# Fitting an antibody to a Lar family protein

A surface that mixes exposed aromatic rings with charged side chains poses a chemical problem: a binder must cover the nonpolar parts without stranding polar groups away from water. The target here, a Lar family restriction alleviation protein from Acutalibacter, or possibly one domain of it, presents such a surface.

Target sequence: MVELKSCPFCGGKAVVKTSSNSVDHCGLFSQLHSVSCSKCGATTSKTYKSEFRRDIDGFHVIHDGYEEAATDWNRRATE

Starting antibody Fv: VH: DVQLQESGPSLVKPSQTLSLTCSVTGDSISSDDWSWIRKFPGNRLEYMGYVSYSGRTNYNPSLKSRISITRDTSKNQYYLDLNSVTTEDTATYYCANLDLDYWGQGTLVTVSA VL: DIVLTQSPATLSVTPGNSVSLSCRASQSVHTFLHWYQQKSHESPRLLIKYADQLESGIPSRFSGSGSGTDFTLSINSVETEDFGMYFCQQAFKLPYTFGGGTKLEIK

Predicted starting complex, target first:
Amino acid sequence: MVELKSCPFCGGKAVVKTSSNSVDHCGLFSQLHSVSCSKCGATTSKTYKSEFRRDIDGFHVIHDGYEEAATDWNRRATE
Amino acid sequence: DVQLQESGPSLVKPSQTLSLTCSVTGDSISSDDWSWIRKFPGNRLEYMGYVSYSGRTNYNPSLKSRISITRDTSKNQYYLDLNSVTTEDTATYYCANLDLDYWGQGTLVTVSA
Amino acid sequence: DIVLTQSPATLSVTPGNSVSLSCRASQSVHTFLHWYQQKSHESPRLLIKYADQLESGIPSRFSGSGSGTDFTLSINSVETEDFGMYFCQQAFKLPYTFGGGTKLEIK
């Protein structure tokens, strides 16, 4: 799991924000992720998508965009 | 607004079958998936299983040989049957939807000789 | 089964102070981690869905964070109505599992 670096603008704590777009009857579950500073509100302009298939035994990963969001934030914080 | 209400006996003897009913109002049970959860003395919660909108089931493996979850869409009810109970099955039983955002009030079932 | 370990078991706090509650999963549950409050003789009340999504009607002093195996529920400026039990629950794989709970009590 990638830990978030501090906000490059104010030094505040960064958090990943996640929203669910939809859960359809065919079992596709999607989430959008972005990273923001909890202090000043600075955020990545890009959002990253996670996709899962829901089945009787739970969720199966198609794509995990959460780690991409965290990695992108950390890259921008050092660059 | 969806409401769930558990009903059934509060006392069951060891070796008997524990049978509970969940009555759902405010929506059709055909539009969601429905769960049973129990809380033991000492605040331990256990997910027991669910029945899907299409009638498929998934049971906790710890209970699989003893548990049955069924539904009656014409009555808008679903049911728990737990066979061969022991005093270790004493718990508060809750009905809920699969995503656990709607819960019944819970019913305490005591298993005692 | 995915084991959820909550810490601390008991958290004593003076109203007005802020607290954080921890939940760790034995394997990744991605963002499929929910938080519940349960007061004596009540059903669990959903607070946070999917690690960080505040449920409608829940005060904004509650927030969640985390993904994978490490999750946190935060309460800013605890109010007297917040005392009770808090459970995390993973919704990634059946059977769903719950943490052992954290009791939030008045100091």
């Amino acid at each position: 799991m990638v830990e978030l670096k501090s906000c490059p603008f104010c030094g505040g704590k960064a958090v990943v924000k996640t929203s669910s777009n939809s859960v359809d009857h065919c079992g596709l579950f999607s989430q959008l992720h972005s990273v923001s500073c909890s202090k000043c509100g600075a955020t990545t302009s890009k959002t990253y998508k996670s996709e899962f298939r829901r089945d009787i035994d739970g969720f199966h990963v198609i794509h995990d965009g959460y780690e991409e969001a965290a990695t992108d934030w950390n890259r921008r914080a050092t660059e | 607004d969806v409401q769930l209400q558990e009903s059934g006996p509060s006392l069951v003897k060891p070796s008997q079958t524990l049978s509970l009913t969940c009555s759902v109002t405010g929506d059709s049970i055909s539009s969601d998936d429905w769960s049973w959860i129990r809380k033991f003395p000492g605040n331990r919660l256990e997910y027991m299983g669910y029945v899907s909108y299409s009638g498929r089931t998934n049971y906790n493996p710890s209970l699989k040989s003893r548990i049955s979850i069924t539904r009656d869409t014409s009555k808008n009810q679903y049911y728990l049957d737990l066979n061969s109970v022991t005093t270790e099955d004493t718990a508060t039983y809750y009905c809920a939807n699969l995503d656990l955002d709607y819960w019944g009030q819970g019913t305490l079932v005591t298993v005692s000789a | 089964d995915i084991v959820l370990t909550q810490s601390p078991a008991t958290l004593s706090v003076t109203p007005g102070n802020s607290v954080s509650l921890s939940c760790r999963a034995s394997q990744s549950v991605h963002t499929f981690l929910h938080w519940y409050q349960q007061k004596s003789h009540e059903s669990p009340r959903l607070l946070i869905k999917y690690a960080d999504q505040l449920e409608s009607g829940i005060p904004s002093r509650f927030s969640g964070s985390g993904s994978g195996t490490d999750f946190t529920l935060s309460i800013n400026s605890v109010e007297t109505e917040d005392f009770g039990m808090y459970f995390c629950q993973q919704a990634f794989k059946l059977p769903y599992t719950f943490g052992g709970g954290t009791k939030l009590e008045i100091k």

Numbering runs sequentially along each chain, and antibody residues are labelled heavy or light. All structures and outcomes here come from computation, not from measurements of binding.

At the start, light F32 and F92 cover a strand patch that includes target F52 and F59. Heavy D99 forms a salt bridge with target R54, while heavy CDR2 and light CDR3 meet the loop carrying target I56 and D57. Each step modifies the best design so far, called the working design, and is compared with it.

## Light CDR1 and CDR2

Step 1, heavy D32->G + light D52->N, is predicted to strengthen binding. Heavy position 32 has no steady target contact before or after. Light D52 lay against target T18 and hydrogen-bonded to its backbone; the asparagine also bonds to T18, without carrying a charge. Light Y96 loses its hydrogen bond to target R54. Shedding two acidic groups may help, but the contacts do not explain the gain. Both edits enter the working design.

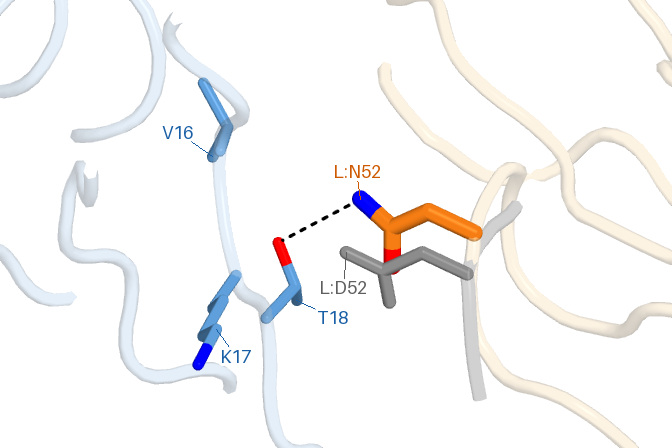
Light D52->N beside target V16, K17 and T18, with the old side chain gray, the new one orange and target residues blue. The close-ups each come from a single predicted structure, whose polar contacts are dashed; only those that persist from model to model count as bonds in the text.

Step 2, heavy S52->N + heavy N58->S + light V29->I + light H30->Y, is predicted to weaken binding. The shorter serine at heavy 58 loses the hydrogen bond to the backbone of target I56. Light Y30 covers target F52, V61 and D64 as histidine did, but lacks its hydrogen bond to D64. Heavy 52 still only grazes the target, and light 29 makes no steady contact. Lost hydrogen bonds plausibly contribute, and the set is dropped.

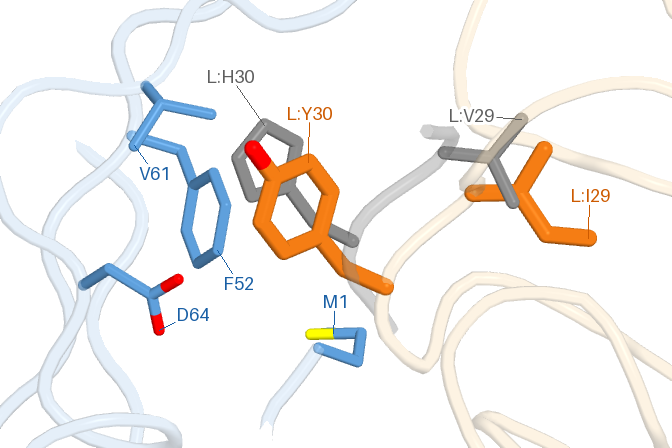
Light H30->Y + light V29->I with target M1, F52, V61 and D64.

Step 3 tries heavy S30->G + light T31->A, and predicted binding weakens. Heavy 30 has no steady contact either way. Light T31 hydrogen-bonded to target Q31 and rested against target Y66, whereas alanine, with no hydroxyl, only brushes target T18 and Q31. Neighbouring light H30 also lets go of target D64, suggesting that these loop positions influence each other. Neither edit is kept.

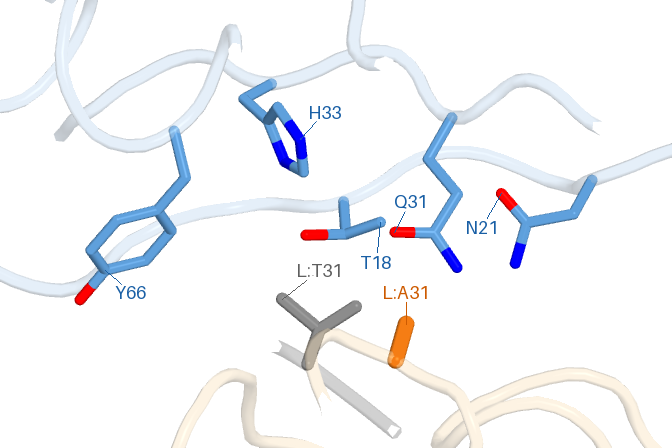
Light T31->A with target T18, N21, Q31, H33 and Y66.

Step 4, light H30->D + light Y50->F + light Q53->P + light K93->R, is predicted to weaken binding greatly. The complex can no longer be placed reliably, so the new contacts are unknown. Aspartate replaces a hydrogen-bond partner of target D64 and could repel it, while proline cannot supply the bond that light Q53 made to target S20. Any of the edits could contribute, and all are discarded.

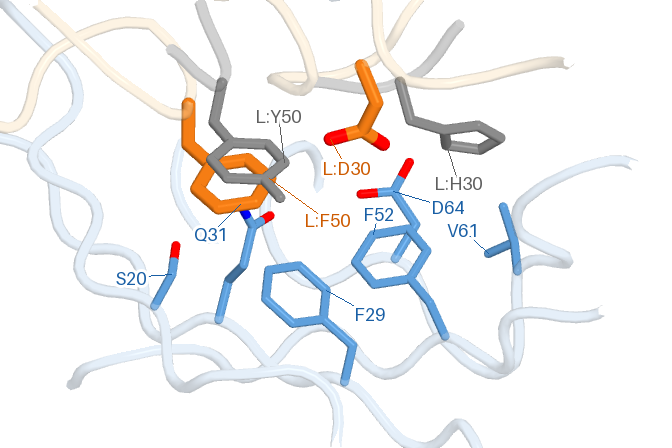
Light H30->D + light Y50->F with target S20, F29, Q31, F52, V61 and D64.

## The CDR3 loops near target R54 and D57

With step 5, heavy L98->I + light Y96->T, binding is predicted to weaken. Both original residues lightly touched target R54, and neither replacement holds a steady contact. Although light Y50 and Q53 gain contacts with target N21, heavy Y50 and R56 lose hold of target I56. The edited residues may help position the two chains against the target. The working design stands.

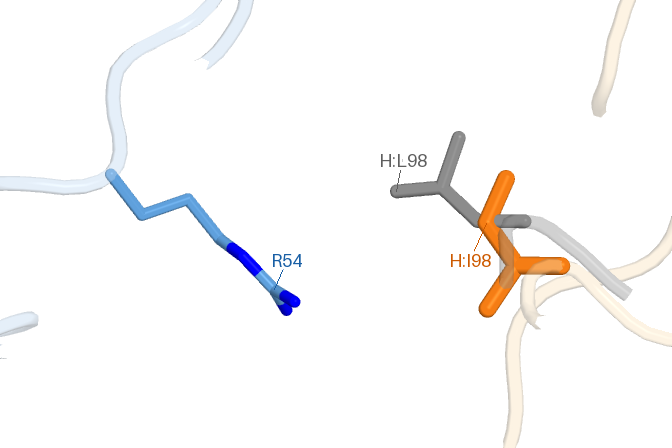
Heavy L98->I beside target R54.

Step 6, heavy D99->V + light T31->V + light F32->I + light L94->K, brings a large predicted weakening. No dependable arrangement of the complex emerges. The valines cannot make the salt bridge to target R54 or the side-chain hydrogen bond to target Q31, and isoleucine removes the ring that met target F29, F52 and F59. Lysine might seem suited to target D57, but its own effect cannot be separated. The set is dropped.

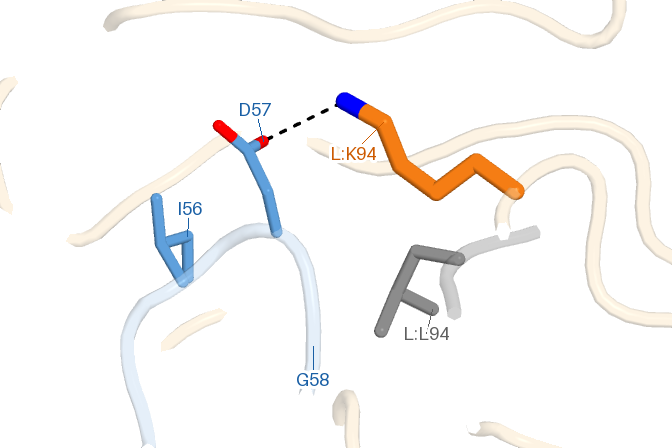
Light L94->K with target I56, D57 and G58.

Step 7, heavy S54->K + light L94->M, leaves predicted binding about the same. Heavy 54 stays clear of steady contact. Methionine lies against target D57 as leucine did and keeps the backbone-to-backbone hydrogen bond, which needs no particular side chain. Heavy N58 gains a bond to D57 without evident benefit. Neither edit is carried forward.

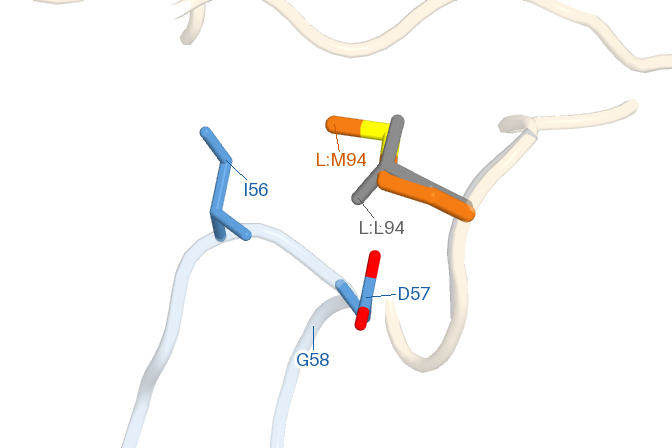
Light L94->M with target I56, D57 and G58.

## The light-chain face from target D64 to N21

Step 8, light H30->Y + light T31->A, is predicted to strengthen binding. Tyrosine keeps the contacts with target F52, V61 and D64, hydrogen-bonds to D64 and also reaches target Y66. Alanine gives up threonine's contact with Y66, settles against target T18 and bonds to target Q31 through its backbone. Light N52 gains a bond to the backbone of T18, while light Q53 loses its bond to target S20.

Each edit appeared earlier in a losing set. Together, the small residue may let the larger ring seat well, although the different companion edits in those sets leave this uncertain. Both join the working design.

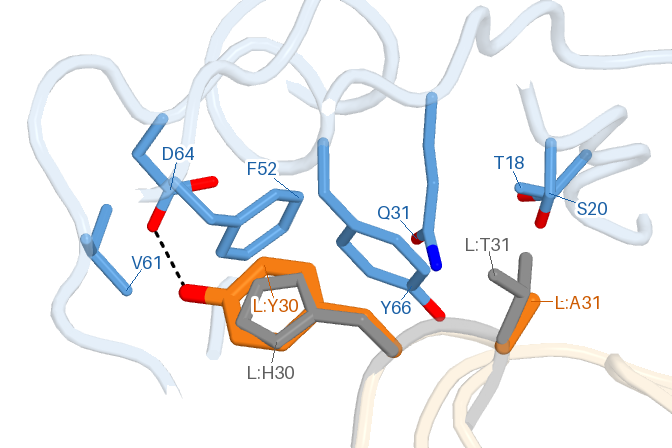
Light H30->Y + light T31->A with target T18, S20, Q31, F52, V61, D64 and Y66, the old binder laid onto the new pose.

Step 9 combines heavy S52->N + light S28->R + light L94->M + light Y96->Q, and predicted binding strengthens. Light S28 only grazed target M1. Arginine's long side chain lies along target M1, Y66 and E67, and its positive tip forms salt bridges with target D64 and E67. Heavy N52 now meets target I56, light M94 preserves the contacts with target D57, and light 96 gives up a faint touch on target R54. The arginine is the most visible explanation, but it is not tested alone. All four edits are kept.

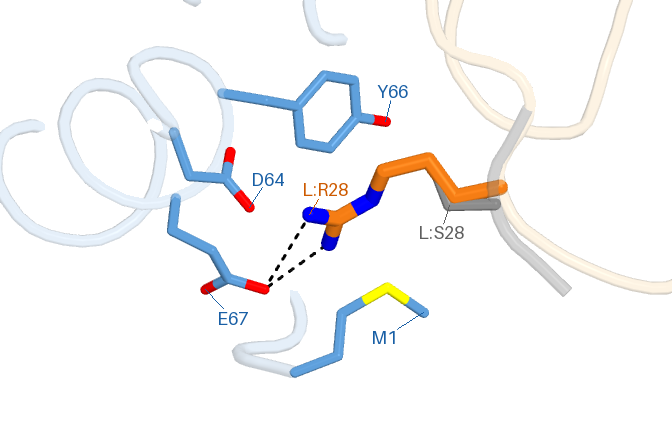
Light S28->R with target M1, D64, Y66 and E67.

Step 10, light Y50->W + light Q53->T, makes little difference to predicted binding. Tryptophan rests against target N21 as tyrosine did, so the larger ring finds no new partner. Threonine loses only marginal contacts with target S20 and N21. This edge appears to tolerate some variation, and the working design is unchanged.

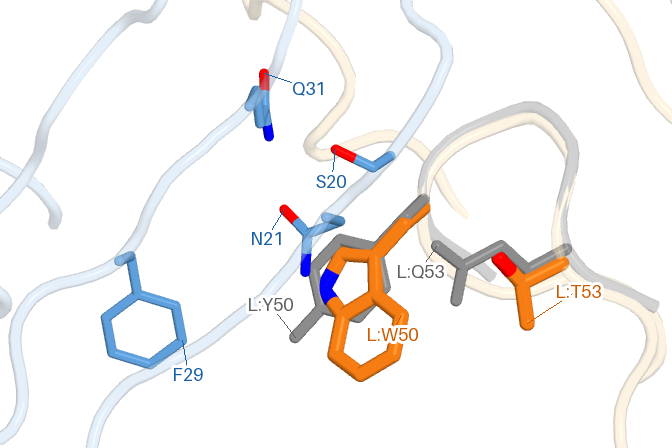
Light Y50->W + light Q53->T with target S20, N21, F29 and Q31.

## Rings and charges across both chains

Step 11, heavy N52->W + heavy N58->W + heavy D99->T + light Y30->V, is predicted to weaken binding sharply. Both tryptophans touch target I56, and heavy W52 also reaches target D55, but heavy 58 loses its hydrogen bonds to target I56 and D57. Threonine forfeits the salt bridge to target R54. Valine retains only target F52 from tyrosine's broad footprint, and light R28 loses target E67. The added bulk apparently cannot repay these losses, and the edits are discarded.

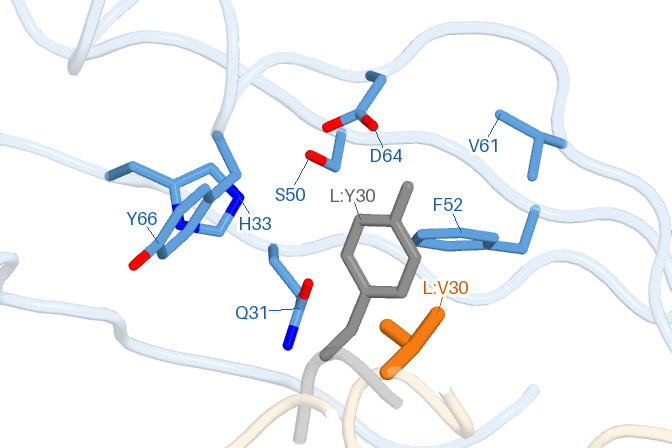
Light Y30->V with target Q31, H33, S50, F52, V61, D64 and Y66.

For step 12, heavy Y50->R + heavy D99->A + light F32->L + light Y50->Q, the prediction is much weaker binding. Heavy R50 bonds to the backbone of target D55 as well as I56, but alanine abandons target R54. Light L32 keeps target F59 and trades target Q31 and F52 for F29, while light 50 shifts from target N21 to F29. Losing the salt bridge and aromatic cover probably outweighs the new hydrogen bonds. Nothing is kept.

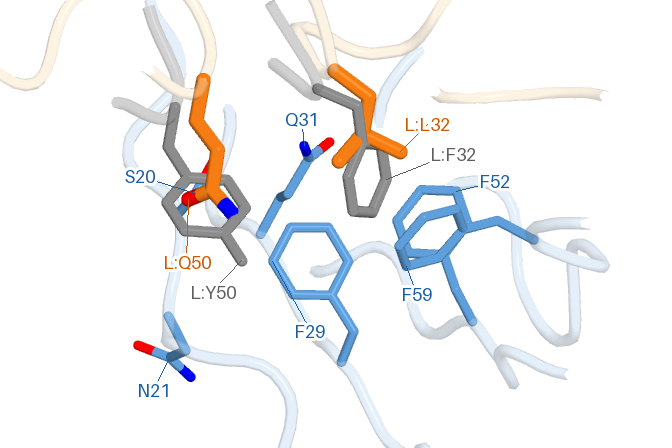
Light F32->L + light Y50->Q with target S20, N21, F29, Q31, F52 and F59.

Step 13, heavy T57->A + heavy L98->Q + light R28->Y + light Y30->R, is predicted to weaken binding substantially. Heavy 57 remains marginal, and heavy 98 loosens its contact with target R54. Light Y28 touches only target M1, losing both salt bridges. Light R30 pairs with target D64 and keeps target F52, but leaves target V61 and Y66. The swap suggests that the placement of ring and charge matters, beyond their presence in the loop. The set is dropped.

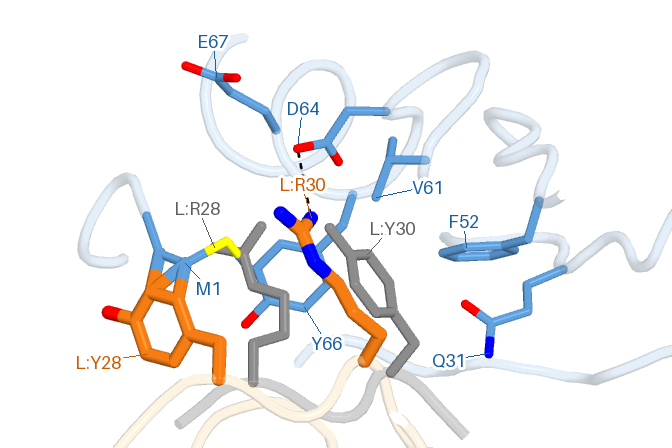
Light Y30->R + light R28->Y with target M1, Q31, F52, V61, D64, Y66 and E67.

In step 14, heavy R56->E + light R28->S + light A31->S + light A91->G, predicted binding weakens greatly. Light S28 is too short and uncharged to hold target D64 and E67, and heavy E56 only skims target I56, in a loop flanked by aspartates. Light S31 adds a hydrogen bond to target T18, while light 91 still just brushes target F59. Removing two arginines near acidic groups is a plausible cause. The working design stays.

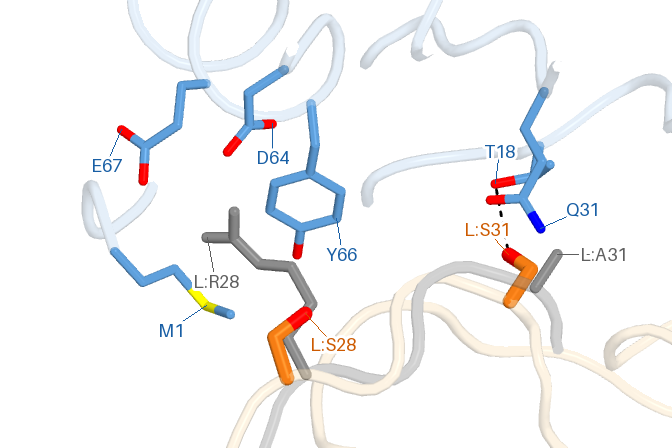
Light R28->S + light A31->S with target M1, T18, Q31, D64, Y66 and E67.

Step 15, heavy L98->D + light A31->E + light Y50->R + light M94->Y, is predicted to weaken binding markedly. Heavy D98 gains a salt bridge to target R54, and light E31 bonds to target T18 and N21 but loses the backbone bond to Q31. Light R50 moves from target N21 to F29, and light Y94 keeps the contacts with target D57. Heavy N52 loses target I56, and light N52 its bond to T18. The contacts do not account for so large a drop, though burying new charges may be costly. These edits are discarded.

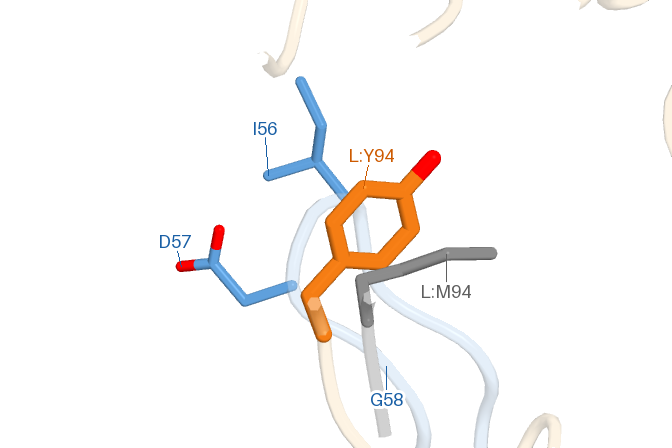
Light M94->Y with target I56, D57 and G58.

## What the target wants

The best design is the one from step 9, predicted to bind much more strongly than the start, with a confidently modelled interface. It carries heavy D32->G + heavy S52->N + light S28->R + light H30->Y + light T31->A + light D52->N + light L94->M + light Y96->Q.

Final sequence: VH: DVQLQESGPSLVKPSQTLSLTCSVTGDSISSGDWSWIRKFPGNRLEYMGYVNYSGRTNYNPSLKSRISITRDTSKNQYYLDLNSVTTEDTATYYCANLDLDYWGQGTLVTVSA VL: DIVLTQSPATLSVTPGNSVSLSCRASQRVYAFLHWYQQKSHESPRLLIKYANQLESGIPSRFSGSGSGTDFTLSINSVETEDFGMYFCQQAFKMPQTFGGGTKLEIK

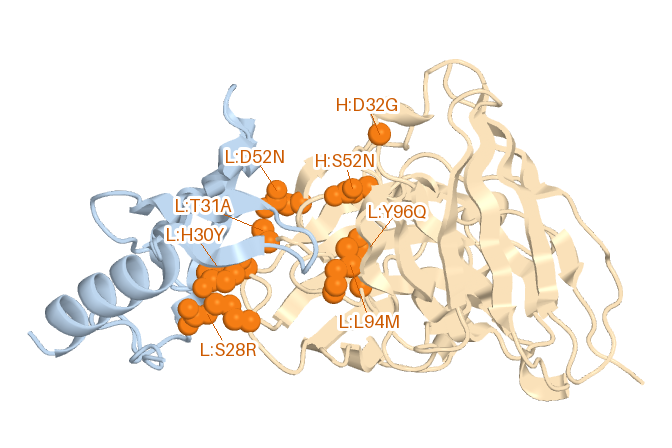
The whole final complex, with the target pale blue, the binder pale orange and side chains that differ from the start as orange spheres.

The predictions favor aromatic cover over target F52, F59 and V61, supplied by light Y30, F32 and F92, with a small alanine at light 31 beside the tyrosine. They favor complementary charges on either side: light R28 for target D64 and E67, and heavy D99 for target R54, next to nonpolar heavy L98.

At the target's I56–D57 loop, the favored design uses heavy Y50 and N58 for hydrogen bonds and heavy N52 and R56 for additional cover. Light 94 bonds through its backbone and accepts leucine or methionine. Neutral light N52 meets target T18, while light 50 and 53 allow some latitude.

The predictions disfavor sets that remove the salt bridges, replace the rings at light 30 or 32, sacrifice the hydrogen bonds of heavy N58, or put acids at light 30 or 31. Because every edit comes with others, these preferences are best applied to neighbouring positions together.